Researcher: The target is a COX assembly mitochondrial protein from Strongyloidea. The site mixes greasy helical surfaces with charged side chains, so how does a binder cover the former while accommodating the latter?

Target sequence: MMCLGDPDDRTLRRIEADVIIPNRMNAQIEKVECNESYLDLVRCMRERGGVKGLRQCKPELAIFNRCKYIKFNDTDFRERMTEEYLKERSEARRTGKTTRERKLEQYREWKKEHESSS

Starting 68-residue minibinder: QRNTPEQRELLDAVLRALQYAQKNGVSISDALKDVRKAFPDSEDGKDVLALAESMYISLGLFIDLFFN

A model of the two together, with the target as the first chain:
């Protein structure tokens, strides 16, 4: 089993900085920061459909992309996303369990306590 | 039935490249190199590849746009 890193180390590996943090930022942008424009784009694509629909939904795409561009250049936003990740990484290193594993354990405990009926 | 077989093949190739880039920490441009070579120039193909190469395209966004 791979030895866990230091929970107090705050340095980022290249994959963390170049992939993980941007992916977390994208998720937050889509779900919260730019959700209205994200949903407008998705709705347009569902109605137009397919690869051809992308051309027809360019106005909606442009609105969403501008919102995303602003958030990706927002240093406070990036710093908050990085801090959230580092906190999750520190907890994982301290406990030996990922956030997903911990949530699954919590669900299993909840289910065991509420197993009585549907 | 909105996409031709060739368009579906392109979307699948881009999806696999984006998954590869996310897993291995390589640039999206590098991951799409072979996809660009394998698919002939078409207006629709250019639009998909331009989107995929845009700043920090998310895998989730690509899926929501083309696979839902």
């Amino acid at each position: 089993m791979m030895c866990l890193g230091d929970p107090d180390d705050r340095t980022l590996r290249r994959i963390e900085a170049d992939v993980i943090i941007p992916n977390r930022m994208n998720a937050q942008i889509e779900k919260v920061e730019c959700n209205e424009s994200y949903l407008d784009l998705v709705r347009c694509m569902r109605e137009r459909g397919g690869v051809k629909g992308l051309r027809q939904c360019k106005p909606e795409l442009a609105i969403f992309n501008r919102c995303k561009y602003i958030k990706f250049n927002d240093t406070d936003f990036r710093e908050r996303m990085t801090e959230e990740y580092l906190k999750e990484r520190s907890e994982a290193r301290r406990t030996g369990k990922t956030t997903r594993e911990r949530k699954l354990e919590q669900y299993r405990e909840w289910k065991k306590e509420h197993e009585s009926s549907s | 039935q909105r996409n031709t077989p060739e368009q579906r093949e392109l979307l699948d190739a881009v999806l696999r490249a984006l998954q590869y880039a996310q897993k291995n920490g390589v640039s999206i441009s590098d991951a799409l190199k072979d996809v660009r070579k394998a698919f002939p120039d078409s207006e629709d193909g250019k639009d998909v590849l331009a989107l995929a190469e845009s700043m920090y395209i998310s895998l989730g966004l690509f899926i929501d746009l083309f696979f839902n």

Modeller: The structures and binding effects here are all computed and would need experimental confirmation. Each round applies mutations to the incumbent, the best binder so far.

Researcher: What affinity change is expected from N to M at position 3, Q to E at 7, D to E at 47 and M to F at 55?

Modeller: None to speak of, so the start remains the incumbent. M3 loses its hold on the target's G50 and V51, while E7 picks up the hydrogen bond to the V51 backbone. E47 forms a salt bridge with target K58, and F55 rests on K68 instead of Y69. Gains and losses may cancel.

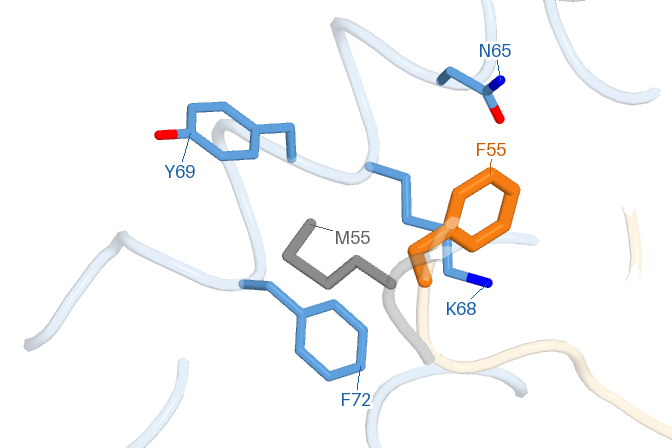
M to F at position 55 near target K68 and Y69, with the old side chain gray, the new one orange and target residues blue. Each close-up shows one of several predicted models, with close polar atoms joined by dashes; the text counts only contacts that most of the models share.

Researcher: How does L to Y at 11, with G to A at 25, L to V at 51 and L to F at 65, rank?

Modeller: Far below the incumbent in predicted binding, with no reliable docking. The three leucines had covered the target's V51, its L54 and L61, and its L41, V42 and M45, respectively. No single mutation can be blamed.

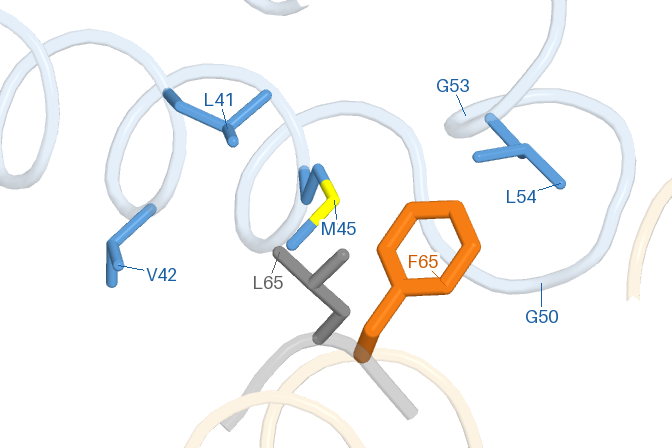
L to F at position 65, with target L41, V42 and M45.

Researcher: Would S to T at position 58 bind better or worse?

Modeller: Worse, the prediction says. Both residues touch the target's N26 and hydrogen-bond to its E30, so the contacts don't explain it. The extra methyl may suit this binder loop poorly.

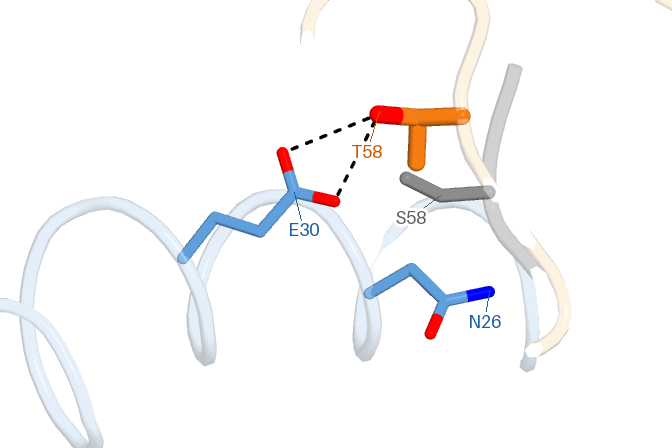
S to T at position 58, beside target N26 and E30.

Researcher: Does L to H at position 65 sacrifice binding strength?

Modeller: Yes, a great deal of predicted strength, and the binder finds no dependable placement. Leucine lay against the target's L41, V42 and M45. That nonpolar patch probably offers little to histidine's polar ring nitrogens.

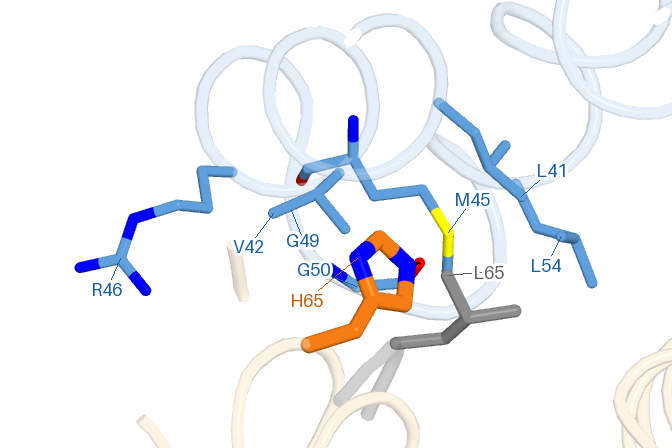
L to H at position 65, among target L41, V42 and M45.

Researcher: What is the expected effect of Y to I at position 56?

Modeller: A large drop in affinity, again without a convincing complex. Tyrosine contacted the target's P22 and F72, while its backbone hydrogen-bonded to N26 and K68. A shorter, branched side chain may fail to support that arrangement.

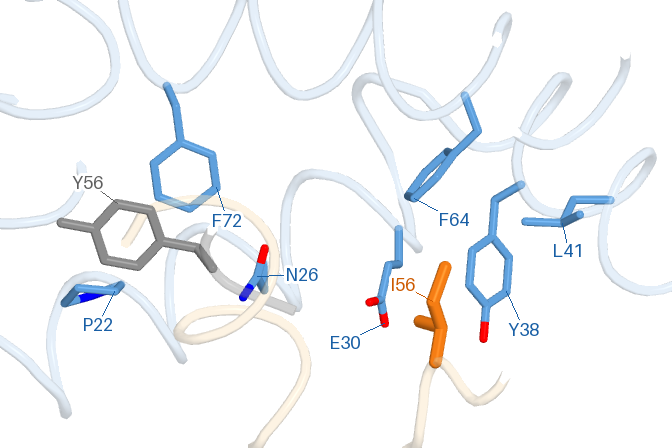
Y to I at position 56, overlaid on the earlier pose, with target P22, N26 and F72.

Researcher: Where does L to M at 11, with D to F at 44, L to Y at 51 and Y to W at 56, rank?

Modeller: Far below the incumbent in the prediction, with its placement uncertain. Three larger aromatics arrive together, and binder D44's salt bridge to target R55 becomes impossible. Crowding or lost charge could contribute, but neither is isolated.

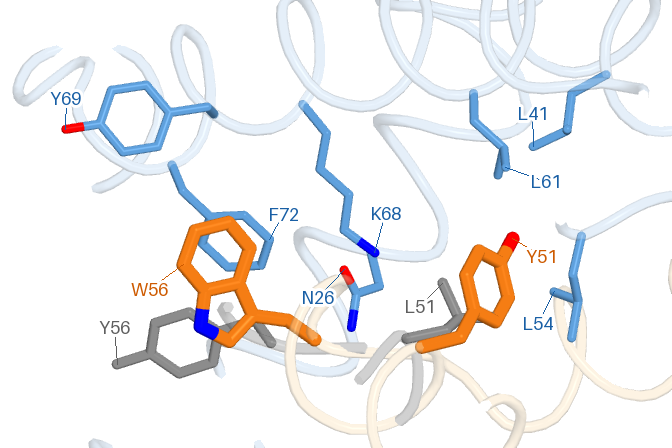
Y to W at position 56 and L to Y at 51, with target L54, L61 and F72.

Researcher: Would D to M at position 44 help or hurt?

Modeller: It hurts predicted binding. Methionine touches the target's V51, K52 and R55, but gives up aspartate's salt bridge to R55. Beside these basic residues, negative charge seems worth more than added packing.

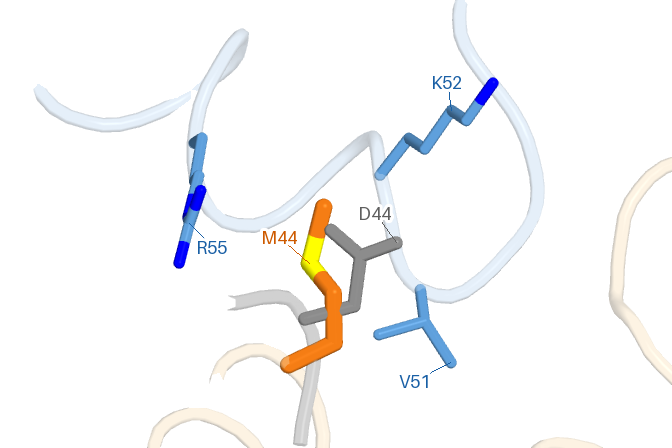
D to M at position 44, near target V51, K52 and R55.

Researcher: Does Q to E at position 7, alone, cost any strength?

Modeller: No, predicted strength improves, and this becomes the incumbent. Either residue lies against the target's V51, and binder F66 actually loses its contact there, so packing gives no explanation. Attraction to nearby target K52 is plausible, though no salt bridge appears.

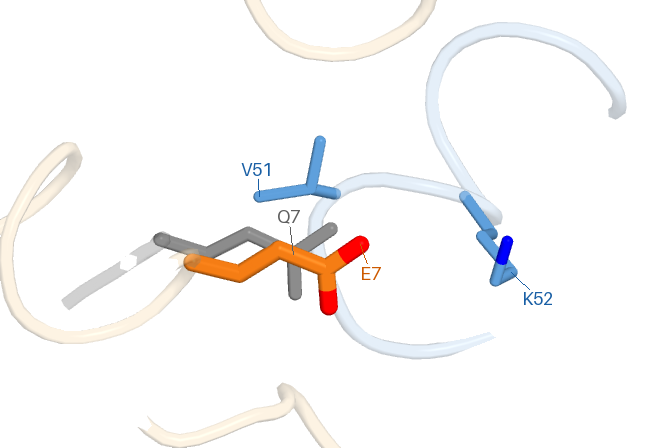
Q to E at position 7, beside target V51 and K52.

Researcher: What affinity change is expected from D to W at position 47?

Modeller: A large decrease. In the incumbent, aspartate forms salt bridges with the target's R55 and K58, whereas tryptophan merely leans on them. Binder E43 now pairs with R55, apparently without making up the loss.

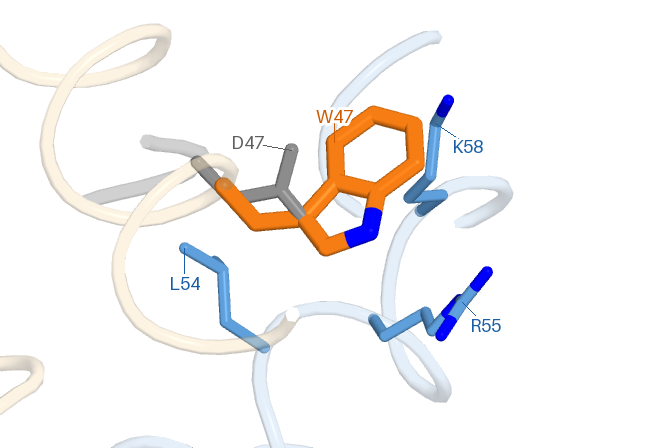
D to W at position 47, facing target R55 and K58.

Researcher: How should V to I at position 48 be ranked?

Modeller: Far below the incumbent for predicted binding. Isoleucine still meets the target's V51, but binder N3, D44 and F66 lose contact with target G50, K52 and L54, respectively. One extra carbon may be enough to disturb a snug fit.

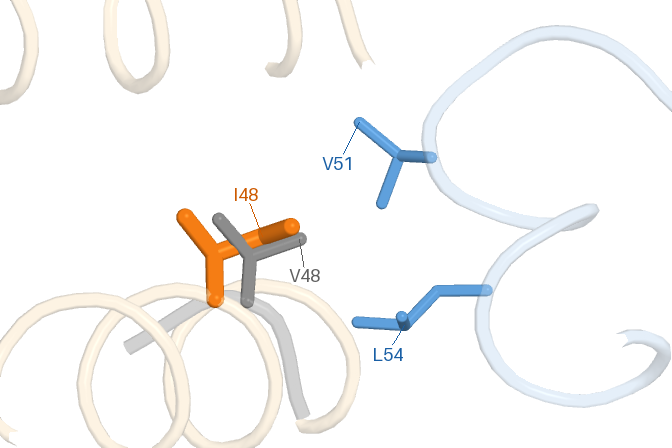
V to I at position 48, with target V51 and L54.

Researcher: Would I to V at position 57 bind better or worse?

Modeller: Worse, as modelled. Both only graze the target's N26 and K68, which leaves the result unexplained. A smaller side chain might support the binder's own loop less well.

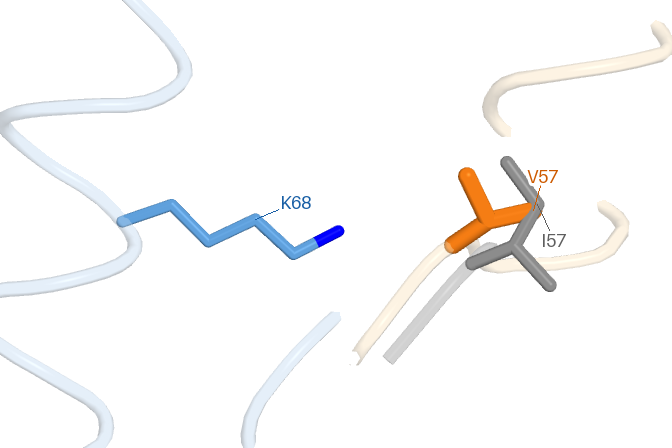
I to V at position 57, near target K68.

Researcher: Is strength sacrificed by L to A at 11, L to F at 51, I to L at 57 and L to I at 61?

Modeller: Yes, the predicted loss is large, and no trustworthy pose emerges. Binder L11 and L51 had covered the target's V51, L54 and L61, and binder L61 its Y38 and F64. Staying hydrophobic is apparently not enough, though the culprit is unknown.

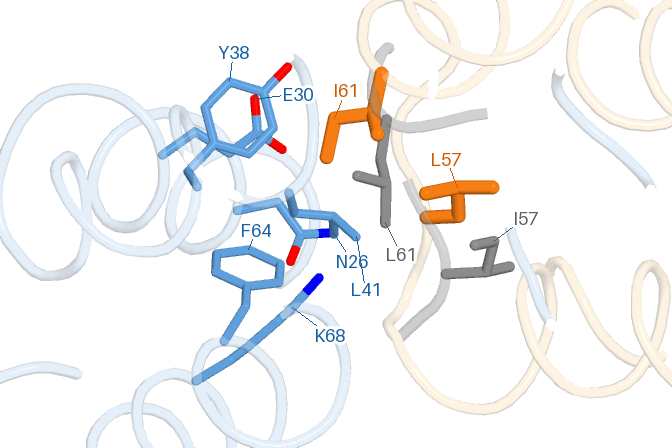
L to I at position 61 and I to L at 57, with target Y38, F64 and K68.

Researcher: What is expected of L to E at position 61?

Modeller: A decrease in affinity. Glutamate keeps contact with the target's Y38 and gains a salt bridge to K68, to which binder M55 adds a backbone hydrogen bond. But it leaves target F64 and approaches the like charge of E30, costs that seem to dominate here.

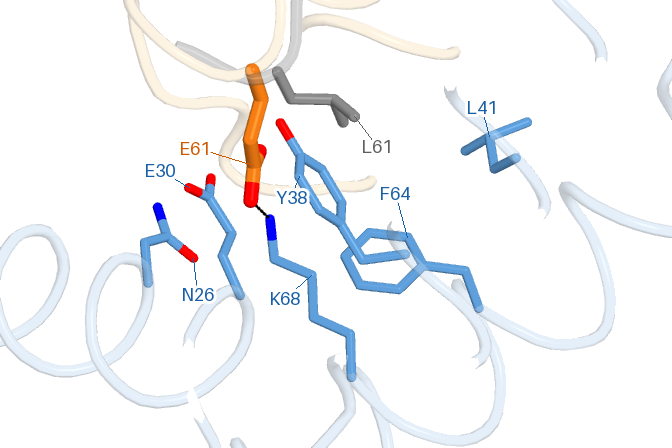
L to E at position 61, with target E30, Y38, F64 and K68.

Researcher: How does that same L to E at 61 rank alongside S to Q at 54, M to P at 55 and I to F at 57?

Modeller: Above the incumbent in predicted binding, so all four carry forward. Binder Q54 gains a hydrogen bond to target N65, P55 settles against Y69, and F57 only brushes K68. E61 again pairs with K68, although it and binder D64 lie near target E30. Since E61 alone lost ground, the loop mutations appear to compensate or reposition it, but none can be credited individually.

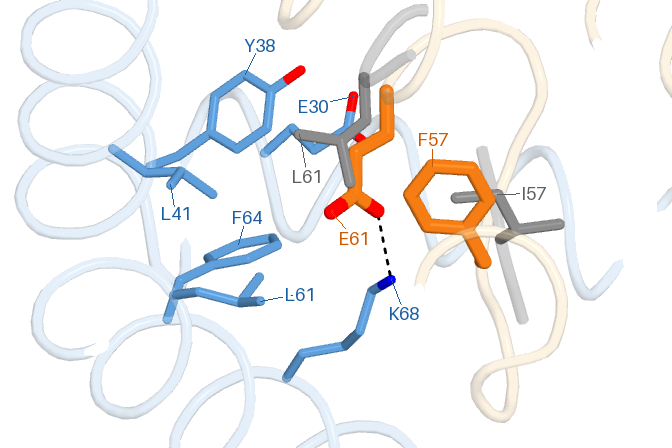
L to E at position 61 and I to F at 57, with target E30, Y38 and K68.

Researcher: Would Y to L at position 56 bind better or worse?

Modeller: Far worse, by prediction. Leucine still reaches the target's Y69 and F72, but the backbone hydrogen bond to N26 goes, and binder P55 comes off Y69. As with isoleucine, an aliphatic group seems a poor substitute for tyrosine's ring.

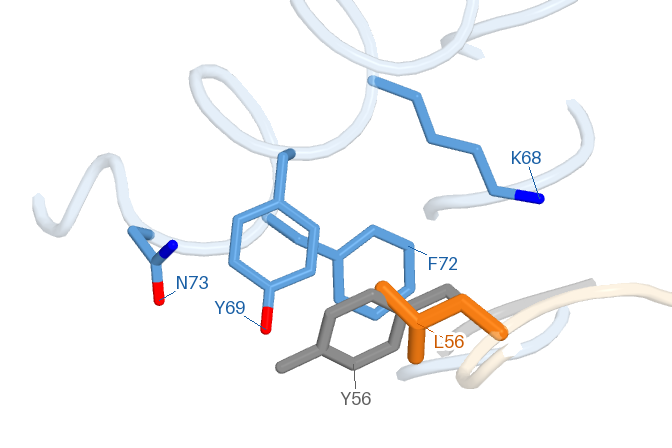
Y to L at position 56, with target K68, Y69 and F72.

Researcher: Does Y to L at 56 sacrifice strength when joined by G to M at 60, L to Y at 65 and N to E at 68?

Modeller: Yes, though the predicted loss is smaller than with that leucine alone. Binder L56 keeps both backbone bonds but, like P55, loses target Y69. Y65 covers the target's L41, V42 and M45 and adds Y38, so a ring can fit there. M60 and E68 hardly engage the target, and what softens the loss is unclear.

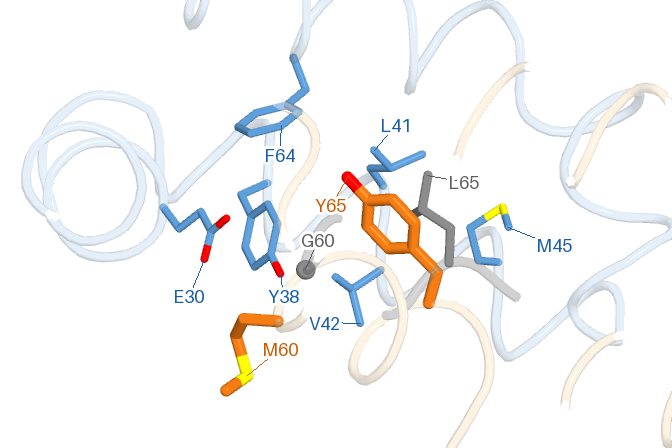
L to Y at position 65 and G to M at 60, with target Y38, L41, V42 and M45.

Researcher: What affinity change is expected from N to Y at position 3?

Modeller: An increase, making this the incumbent. Asparagine's hydrogen bond to the target's V51 backbone gives way to a ring lying over G50 and V51, and binder R2 gains hydrogen bonds to the backbones of M45 and G50. That seems to outweigh binder D44 losing its bridge to R55 and V48 slipping off V51.

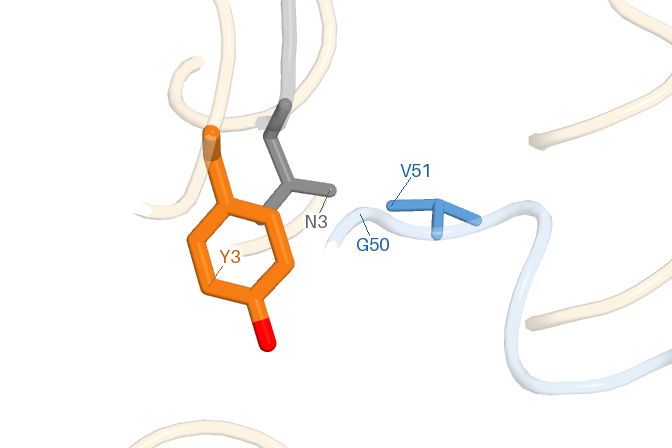
N to Y at position 3, beside target G50 and V51.

Researcher: Which design is best overall?

Modeller: This last one, carrying Y3, E7, Q54, P55, F57 and E61. It is predicted to bind far better than the start, with a confidently modelled interface.

Final sequence: QRYTPEERELLDAVLRALQYAQKNGVSISDALKDVRKAFPDSEDGKDVLALAEQPYFSLGEFIDLFFN

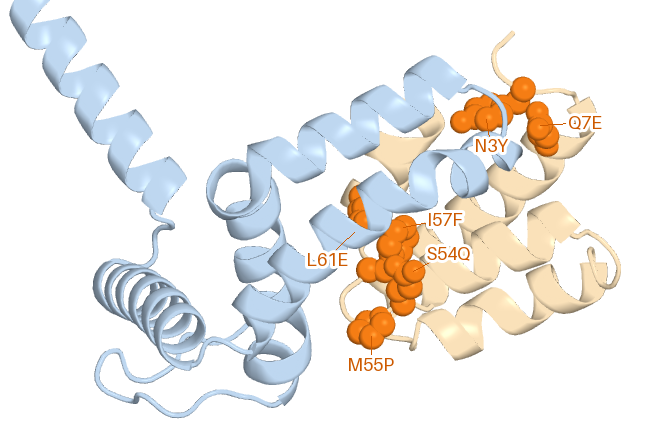
The final complex, with the target pale blue, the binder pale orange and side chains differing from the start as orange spheres.

Researcher: So what does this target want from a binder?

Modeller: The predictions favor closely fitted nonpolar contacts bordered by acids. Around the target's G50 and V51, they favor binder Y3 and E7, with compact valine at 48. Aspartates at 44 and 47 suit the basic stretch around target K52 and R55. Binder L65 covers the target's L41, V42 and M45, and Y56 meets its Y69 and F72. Binder L11 and L51 also make nonpolar contacts, though they were only changed in groups.

The predictions disfavor hydrophobic replacements for those aspartates, histidine at 65, aliphatic residues at 56, and even the small steps to isoleucine at 48, valine at 57 or threonine at 58. Glutamate at 61 is favored only in company with Q54, P55 and F57.